Designing a nanobody against the Conodipine-M alpha chain

The target is the Conodipine-M alpha chain from Mytilus, possibly just one domain of it: MFSRISLITLLCLSPWFARGDKCQTNQYINGCSIPLGIHLFFQDTFTPSCNRHDICYFCADHYGKTKEDCDSTFHTNMKSACNNVNKRFLLPAHYRCTAAAYTYFEAVSGFAGFAFEKPSPAWCAESWTKSCLFLS

The starting binder is a nanobody: QVQLVESGGGLVQAGDSLRLSCAASGRTVSLAAMGWFRQAPGKERERVASIRLSDGRTDYADSVKGRFTISRDNAKRTLYLQMNTLKPEDTAVYYCAALSDSFELYWGQGTQVTVSS

The two are predicted to dock like this:
């Protein structure tokens, strides 16, 4: 009883427990809204990967990374997200998820060049941005 | 389904120009973007150029900027790639691609471009 009250109090007082992943909770992300205005399959599953990709497109130039680096990391992150989708379903759902991930990757690789920022905006110097450019 | 057919490839000399065409046929689908990709032997397929169909904005790979021009003819549903000042490094199979408003990705069969020294 006391330990549960202490945990709730610690949660309310600790910045660590109130903090979300800054890559997912900032003013610069637009989710899986690719600059082409397209609605996508598995959008909820891929939203965390899309948010990191959004930051990567803003900040890759600041860190000496390319659009291709962002797109490759995006693909890897989405494939990883597919592993969690299929724990209750056999292979068909996982296959559809990884096929959708490849479609997202090909779409941004081929058609999202307009969204890549070069030079990077000044806010990319904030320390939280670097972790968004790497594997989740 | 949308079918994409490339044409205009061939063998040319370095410094020559070549114009690729991509005709879209079949069921009318609202397209968001079209583009050109290429794959050289032993390399991964890479973006060459793209055009956003809502406003005509274009985007080019750095290796082709100033030499290649993407354009389209809406009435004919045809995409073009004008390739000027061709180099041996431009040798590849060139693919046309289209992205629909419902995120369907269509590919052509490819056309070979070979640039000799």
């Amino acid at each position: 009883m006391f330990s549960r009250i202490s945990l709730i109090t610690l949660l309310c007082l600790s910045p660590w427990f109130a903090r979300g992943d800054k890559c997912q909770t900032n003013q610069y992300i637009n989710g899986c809204s690719i600059p082409l205005g397209i609605h996508l399959f598995f959008q909820d599953t891929f939203t965390p990967s899309c948010n990191r990709h959004d930051i990567c497109y803003f900040c890759a130039d600041h860190y000496g990374k390319t659009k291709e680096d962002c797109d490759s990391t995006f693909h890897t992150n989405m494939k990883s997200a597919c592993n969690n989708v299929n724990k209750r379903f056999l292979l068909p759902a996982h296959y559809r998820c990884t096929a959708a991930a490849y479609t997202y990757f090909e779409a941004v690789s081929g058609f999202a060049g307009f969204a890549f920022e070069k030079p990077s905006p000044a806010w990319c110097a904030e320390s939280w941005t670097k972790s968004c450019l790497f594997l989740s | 389904q949308v079918q994409l057919v490339e044409s205009g490839g061939g063998l040319v000399q370095a410094g020559d120009s070549l114009r690729l065409s991509c005709a879209a046929s079949g069921r009318t689908v609202s397209l968001a973007a079209m583009g050109w990709f290429r794959q050289a032997p032993g390399k991964e397929r890479e973006r060459v150029a793209s055009i956003r169909l809502s406003d005509g904005r274009t985007d080019y790979a750095d290796s082709v900027k100033g030499r290649f021009t993407i354009s389209r003819d809406n009435a004919k549903r045809t995409l073009y790639l004008q390739m000027n000042t061709l180099k041996p490094e431009d040798t590849a199979v060139y693919y046309c691609a289209a992205l629909s408003d419902s995120f369907e990705l269509y590919w052509g069969q490819g056309t070979q471009v070979t640039v000799s020294s």

Numbering runs sequentially along each chain, without an antibody scheme. The site joins a target loop (P35, L36, I38, H39, L40) to helical residues K67, E68, T103, Y104, E106, A107, S109, G110, F111, G113 and F114. Initially, the binder's CDR3 lies against I38 and the stretch from T103 to F111, its CDR2 meets G113 and F114, and its framework touches E106, G110 and F111.

All structures and binding outcomes here are computed, not measured. Each variant makes swaps in the binder and is compared with the baseline, the best design so far.

Does A33->V + S50->K + A97->T hold the target more firmly than the starting design? No, far less firmly, by prediction. All three original residues are small and touch or graze the target's F111. The variant has no reliable pose; larger side chains may crowd that ring.

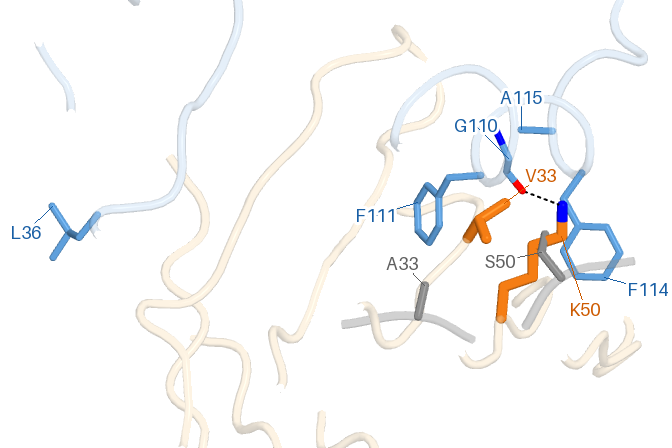
S50->K and A33->V near target G110, F111 and F114, with old side chains gray, new ones orange and target residues blue. Here and below, any dashes link polar atoms that lie close in one sampled model; only those that persist from model to model count as bonds in the text.

Is T58->L + D59->N + L105->G a gain, a loss or neutral? A large predicted loss. Binder T58 has no steady contact, but D59 rests on target G113 and F114, and L105 on E106 and F111. No dependable pose emerges. Glycine removes a packing side chain, a plausible but unisolated cause.

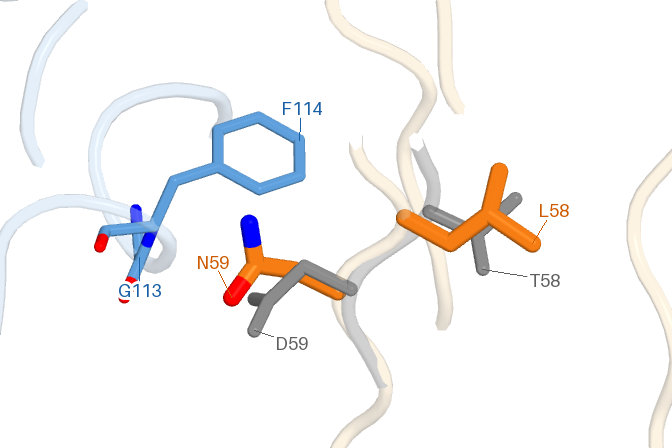
D59->N and T58->L, overlaid on the earlier pose, beside target G113 and F114.

Would L99->S + D101->T + S102->R make a better binder? No, a poorer one is predicted. Binder L99 bridges target I38, A107 and F111, while the other two merely brush the loop. The new pose is uncertain, but serine is probably too small and polar for that hydrophobic patch.

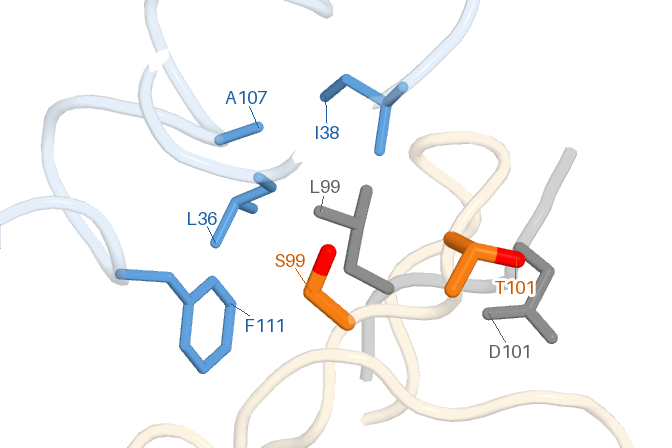
L99->S and D101->T near target I38, A107 and F111.

Does G35->Y tighten the hold? No, the modelled hold is much weaker. Binder G35 just grazes the target's F111, and with tyrosine the complex cannot be placed reliably. There is probably no room for a ring here.

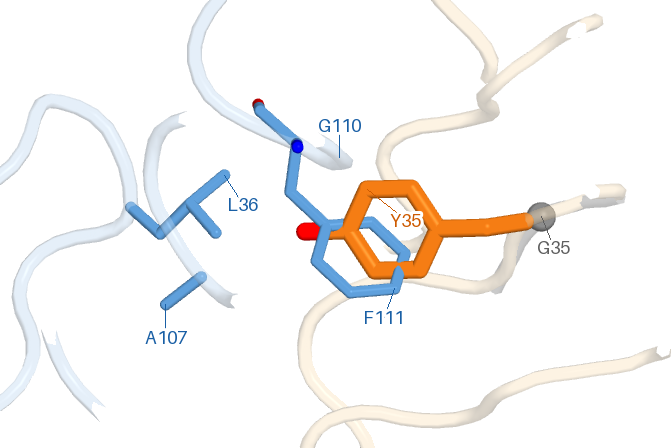
G35->Y, overlaid on the earlier pose, near target A107, G110 and F111.

How should we classify F103->L? As a predicted gain, and it becomes the baseline. The binder's phenylalanine touches target I38, L40, T103, Y104 and A107, whereas leucine keeps only Y104. Lost contacts do not explain an improvement, though a smaller, nonaromatic side chain may settle more easily between loop and helix.

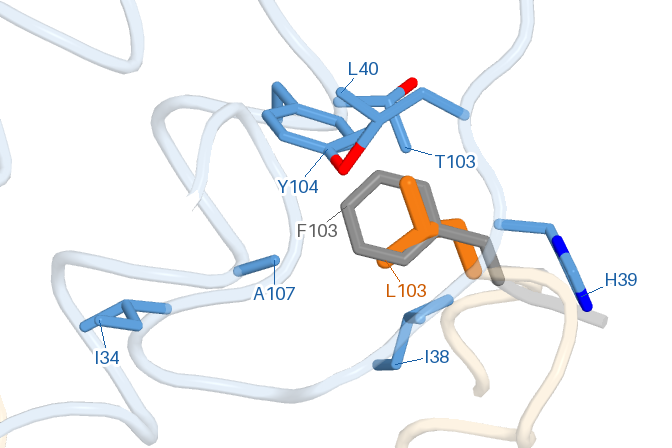
F103->L among target I38, L40, T103, Y104 and A107.

Is the L105->F version a better binder? Yes, it is predicted to be, and we carry it forward. Phenylalanine keeps leucine's contacts with target E106 and F111 and adds A107, while binder L103 picks up target L40. The broad ring plausibly covers this helix face more fully.

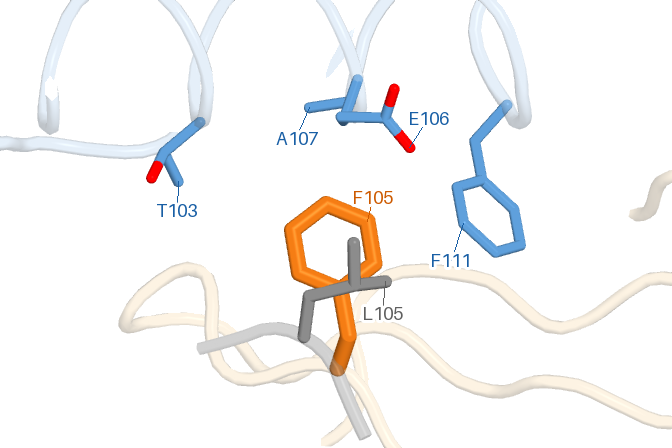
L105->F against target E106, A107 and F111.

Is the target held more firmly with D59->F? No, less firmly in the model, so the baseline stands. Both side chains lie on target G113 and F114, and binder R47 gains a hydrogen bond to the target's S109 backbone. These contacts leave the decline unexplained.

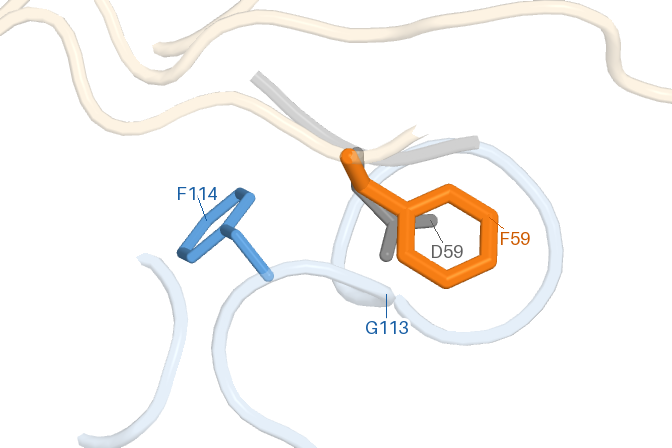
D59->F beside target G113 and F114.

Where does L99->W fall: gain, loss or neutral? It is a large computed loss. Leucine's fit against target I38, A107 and F111 gives way to an uncertain pose. Tryptophan is also hydrophobic, so its bulk and shape are the likely trouble.

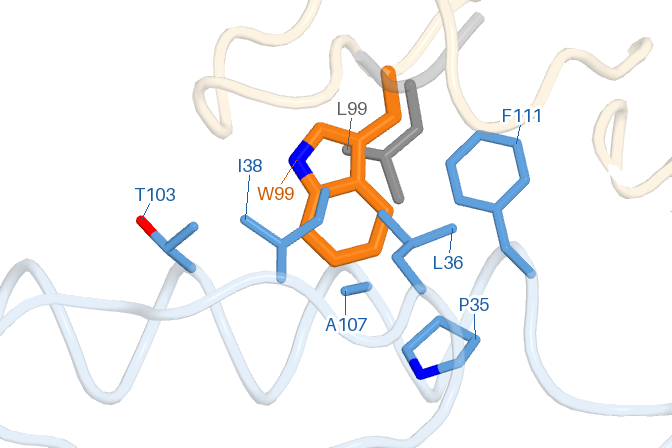
L99->W near target I38, A107 and F111.

Does A32->H + A33->S + D59->F give a better binder? Yes, by prediction, and all three enter the baseline. Histidine keeps alanine's contact with target I38, adds packing on L36 and hydrogen-bonds to the L36 backbone. Binder S33 stays on target F111, F59 touches G113 but not F114, and R47 bonds to the S109 backbone. Binder S50 and L103 lose their packing on target F111 and L40, respectively. Since D59->F alone does worse, the CDR1 pair probably matters, perhaps by anchoring the target loop, but we cannot credit either swap separately.

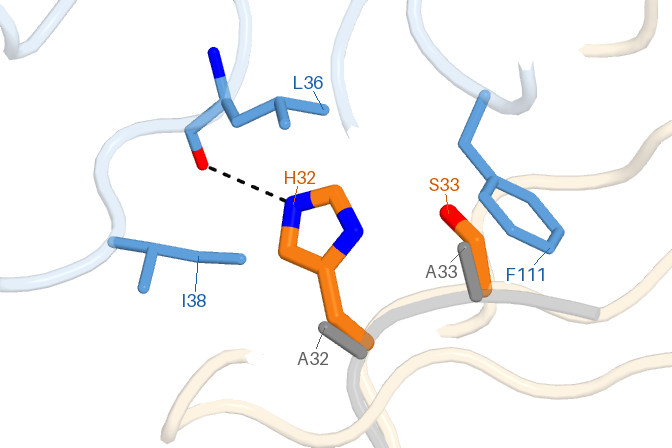
A32->H and A33->S beside target L36, I38 and F111.

Will S50->R + T58->V + D101->E strengthen the grip? No, a far weaker grip is expected. The original residues make only glancing contact: S50 with target G110 and F111, T58 with F114, and D101 with I38. No trustworthy pose results. Like the earlier lysine, arginine at 50 may be too long and charged beside F111.

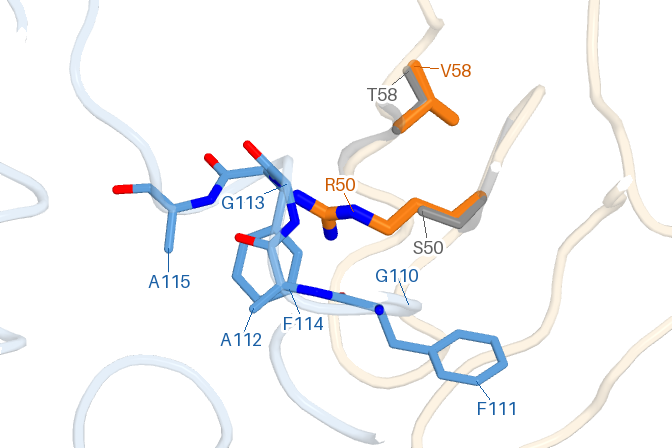
S50->R and T58->V, overlaid on the earlier pose, near target G110, F111 and F114.

What is the verdict on S33->V + F59->D + D101->I? A large predicted loss, with the pose unresolved. In the baseline, S33 sits on target F111, F59 on G113, and D101 skims I38. Aspartate at 59 is tolerated in earlier designs, so suspicion leans toward the other two swaps.

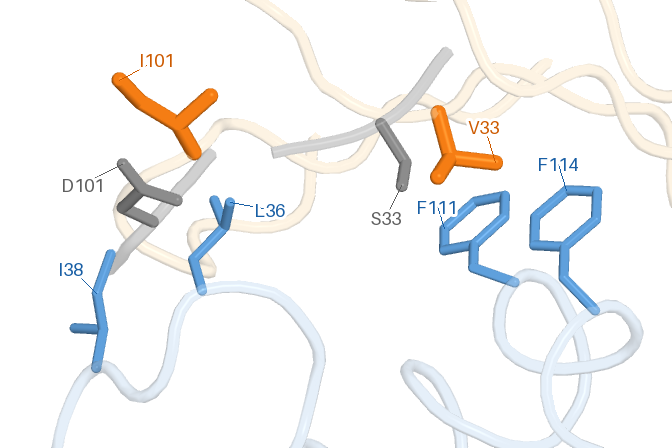
S33->V and D101->I near target L36, I38 and F111.

Does H32->W + S33->V + L103->M outdo the baseline? No, it is modelled as a far poorer binder. The swaps disturb H32's bond to target L36, S33's seat on F111, and L103's packing on target I38, T103 and Y104. No convincing pose remains. Valine at 33 is again a suspect, though never tested alone.

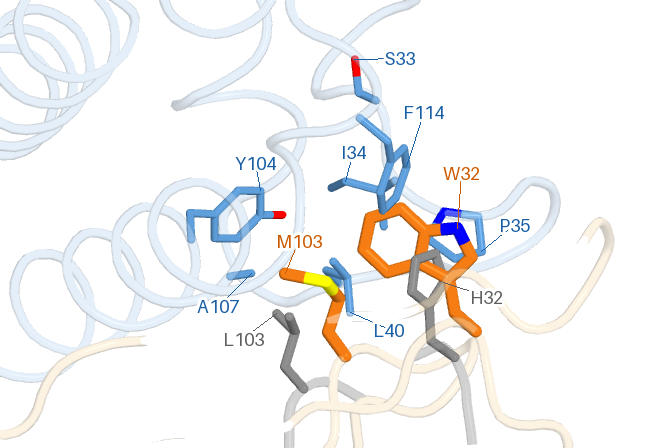
L103->M and H32->W near target P35, L40, Y104 and A107.

Does R57->K bind the target more tightly? No, much less tightly, the prediction says. Arginine packs on the target's F114 and hydrogen-bonds to its backbone; lysine yields no reliable pose. Both are positive, so arginine's reach and flat, hydrogen-bonding tip probably matter beyond charge.

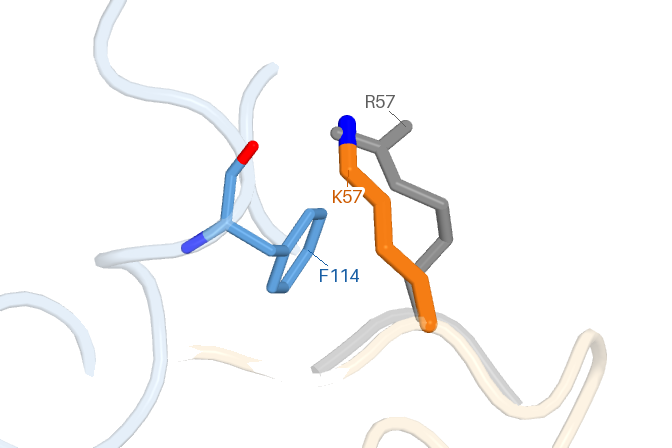
R57->K, overlaid on the earlier pose, beside target F114.

Is T58->F + S100->I + L103->Y a gain, a loss or neither? A large loss, as computed. Positions 58 and 100 still only graze target F114 and I38. Tyrosine keeps leucine's partners, adds target H39 and L40, and hydrogen-bonds to the backbone of I38, H39 and L40, while binder F59 gains F114. The added contacts do not explain the result, although it echoes leucine's advantage over a ring at 103.

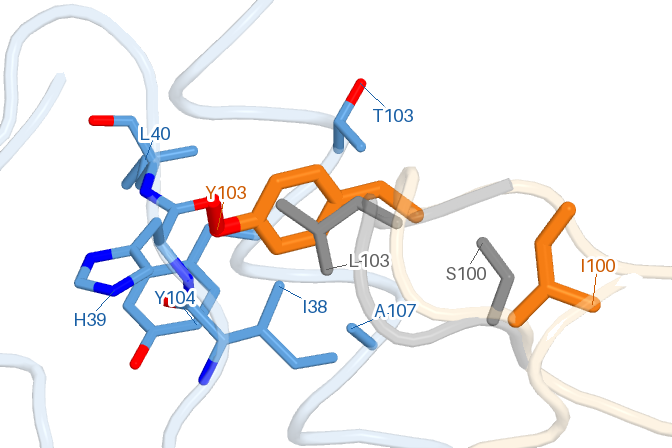
L103->Y and S100->I near target I38, H39, L40 and Y104.

Is S33->L + L99->S + F105->K the better binder? No, it is predicted to be far poorer, and its placement is uncertain. All three original residues pack on the target's F111, and L99 and F105 also cover A107. Even with target E106 nearby, lysine is probably a poor substitute for that ring, but the swaps cannot be separated.

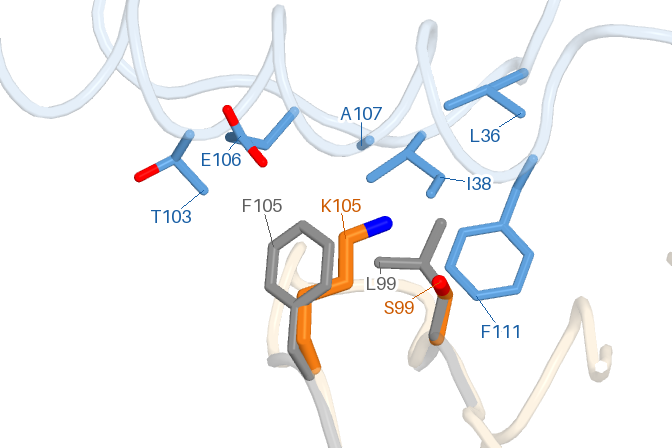
F105->K and L99->S, overlaid on the earlier pose, near target E106, A107 and F111.

Does L103->V give a firmer hold? No, a looser one is predicted. Valine keeps target I38 and T103 but trades Y104 for L40, while binder F59 gains F114. The shorter side chain may simply fail to reach Y104.

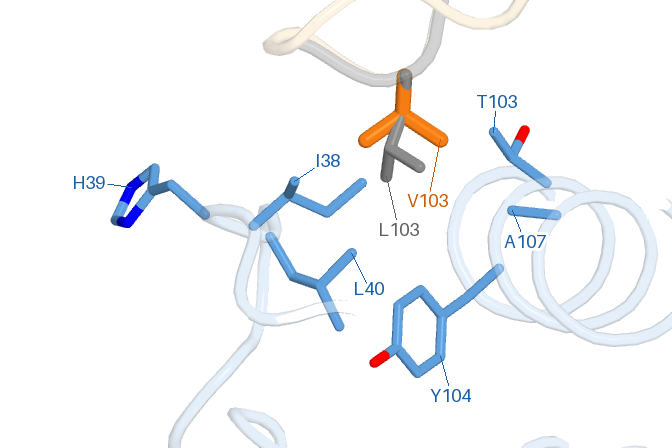
L103->V among target I38, L40, T103 and Y104.

And L103->P: gain, loss or neutral? A modelled loss. Proline also keeps target I38 and T103 and misses Y104. Binder F59 gains F114, but R47 leaves target G110 and L99 leaves I38, suggesting that proline's rigid ring shifts the neighbouring packing.

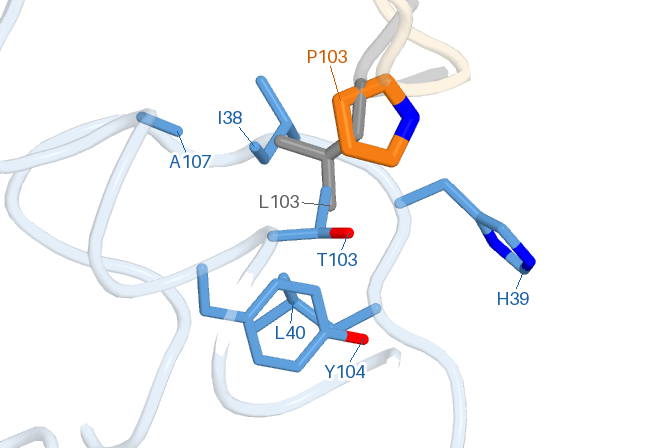
L103->P among target I38, T103 and Y104.

Would H32->L + R57->L + D101->M improve on the baseline? No, predicted binding is far poorer, with no settled pose. Binder D101 only brushes target I38, but H32 and R57 hydrogen-bond to the backbone of L36 and F114. Leucine's side chain can make neither bond, which may explain the drop.

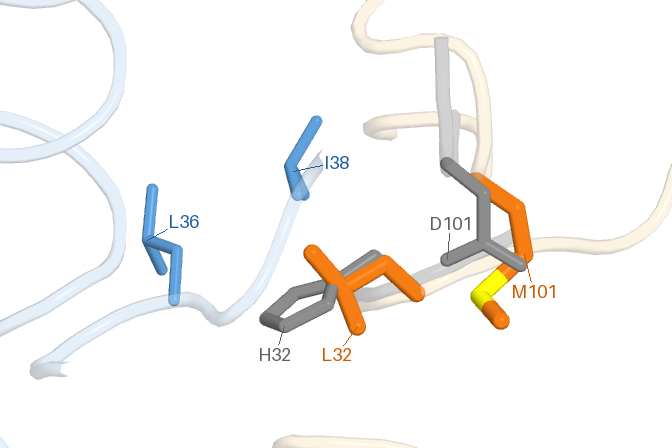
H32->L and D101->M, overlaid on the earlier pose, near target L36 and I38.

The best design overall carries A32->H + A33->S + D59->F + F103->L + L105->F. Its predicted binding is far better than the start's, with moderate confidence in the interface: QVQLVESGGGLVQAGDSLRLSCAASGRTVSLHSMGWFRQAPGKERERVASIRLSDGRTFYADSVKGRFTISRDNAKRTLYLQMNTLKPEDTAVYYCAALSDSLEFYWGQGTQVTVSS

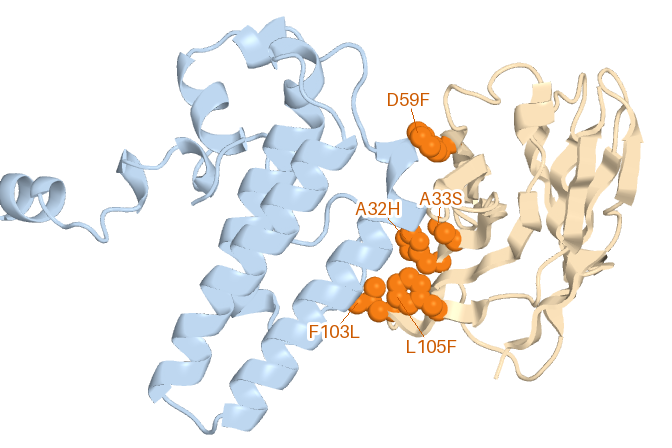
The whole final complex, target pale blue and binder pale orange, with side chains that differ from the start as orange spheres.

So what does this target want? The predictions favor a fitted hydrophobic cover over its I38, A107 and F111: leucine at binder 99 and phenylalanine at 105, alongside framework F37. At binder 103 they favor leucine, which reaches target Y104 without an aromatic ring's bulk. At the edges they favor hydrogen bonds to the target backbone, from R57 to F114 and, less certainly, from H32 to L36. Binder R52 also packs on F114, while F59 is favored only in company with H32 and S33.

Near the target's F111, the predictions favor keeping glycine at binder 35 and, on the evidence of combined swaps, small residues at 33 and 50. They argue against tryptophan at 99, lysine at 57, and valine or proline at 103, and against assuming that more contacts mean a better design.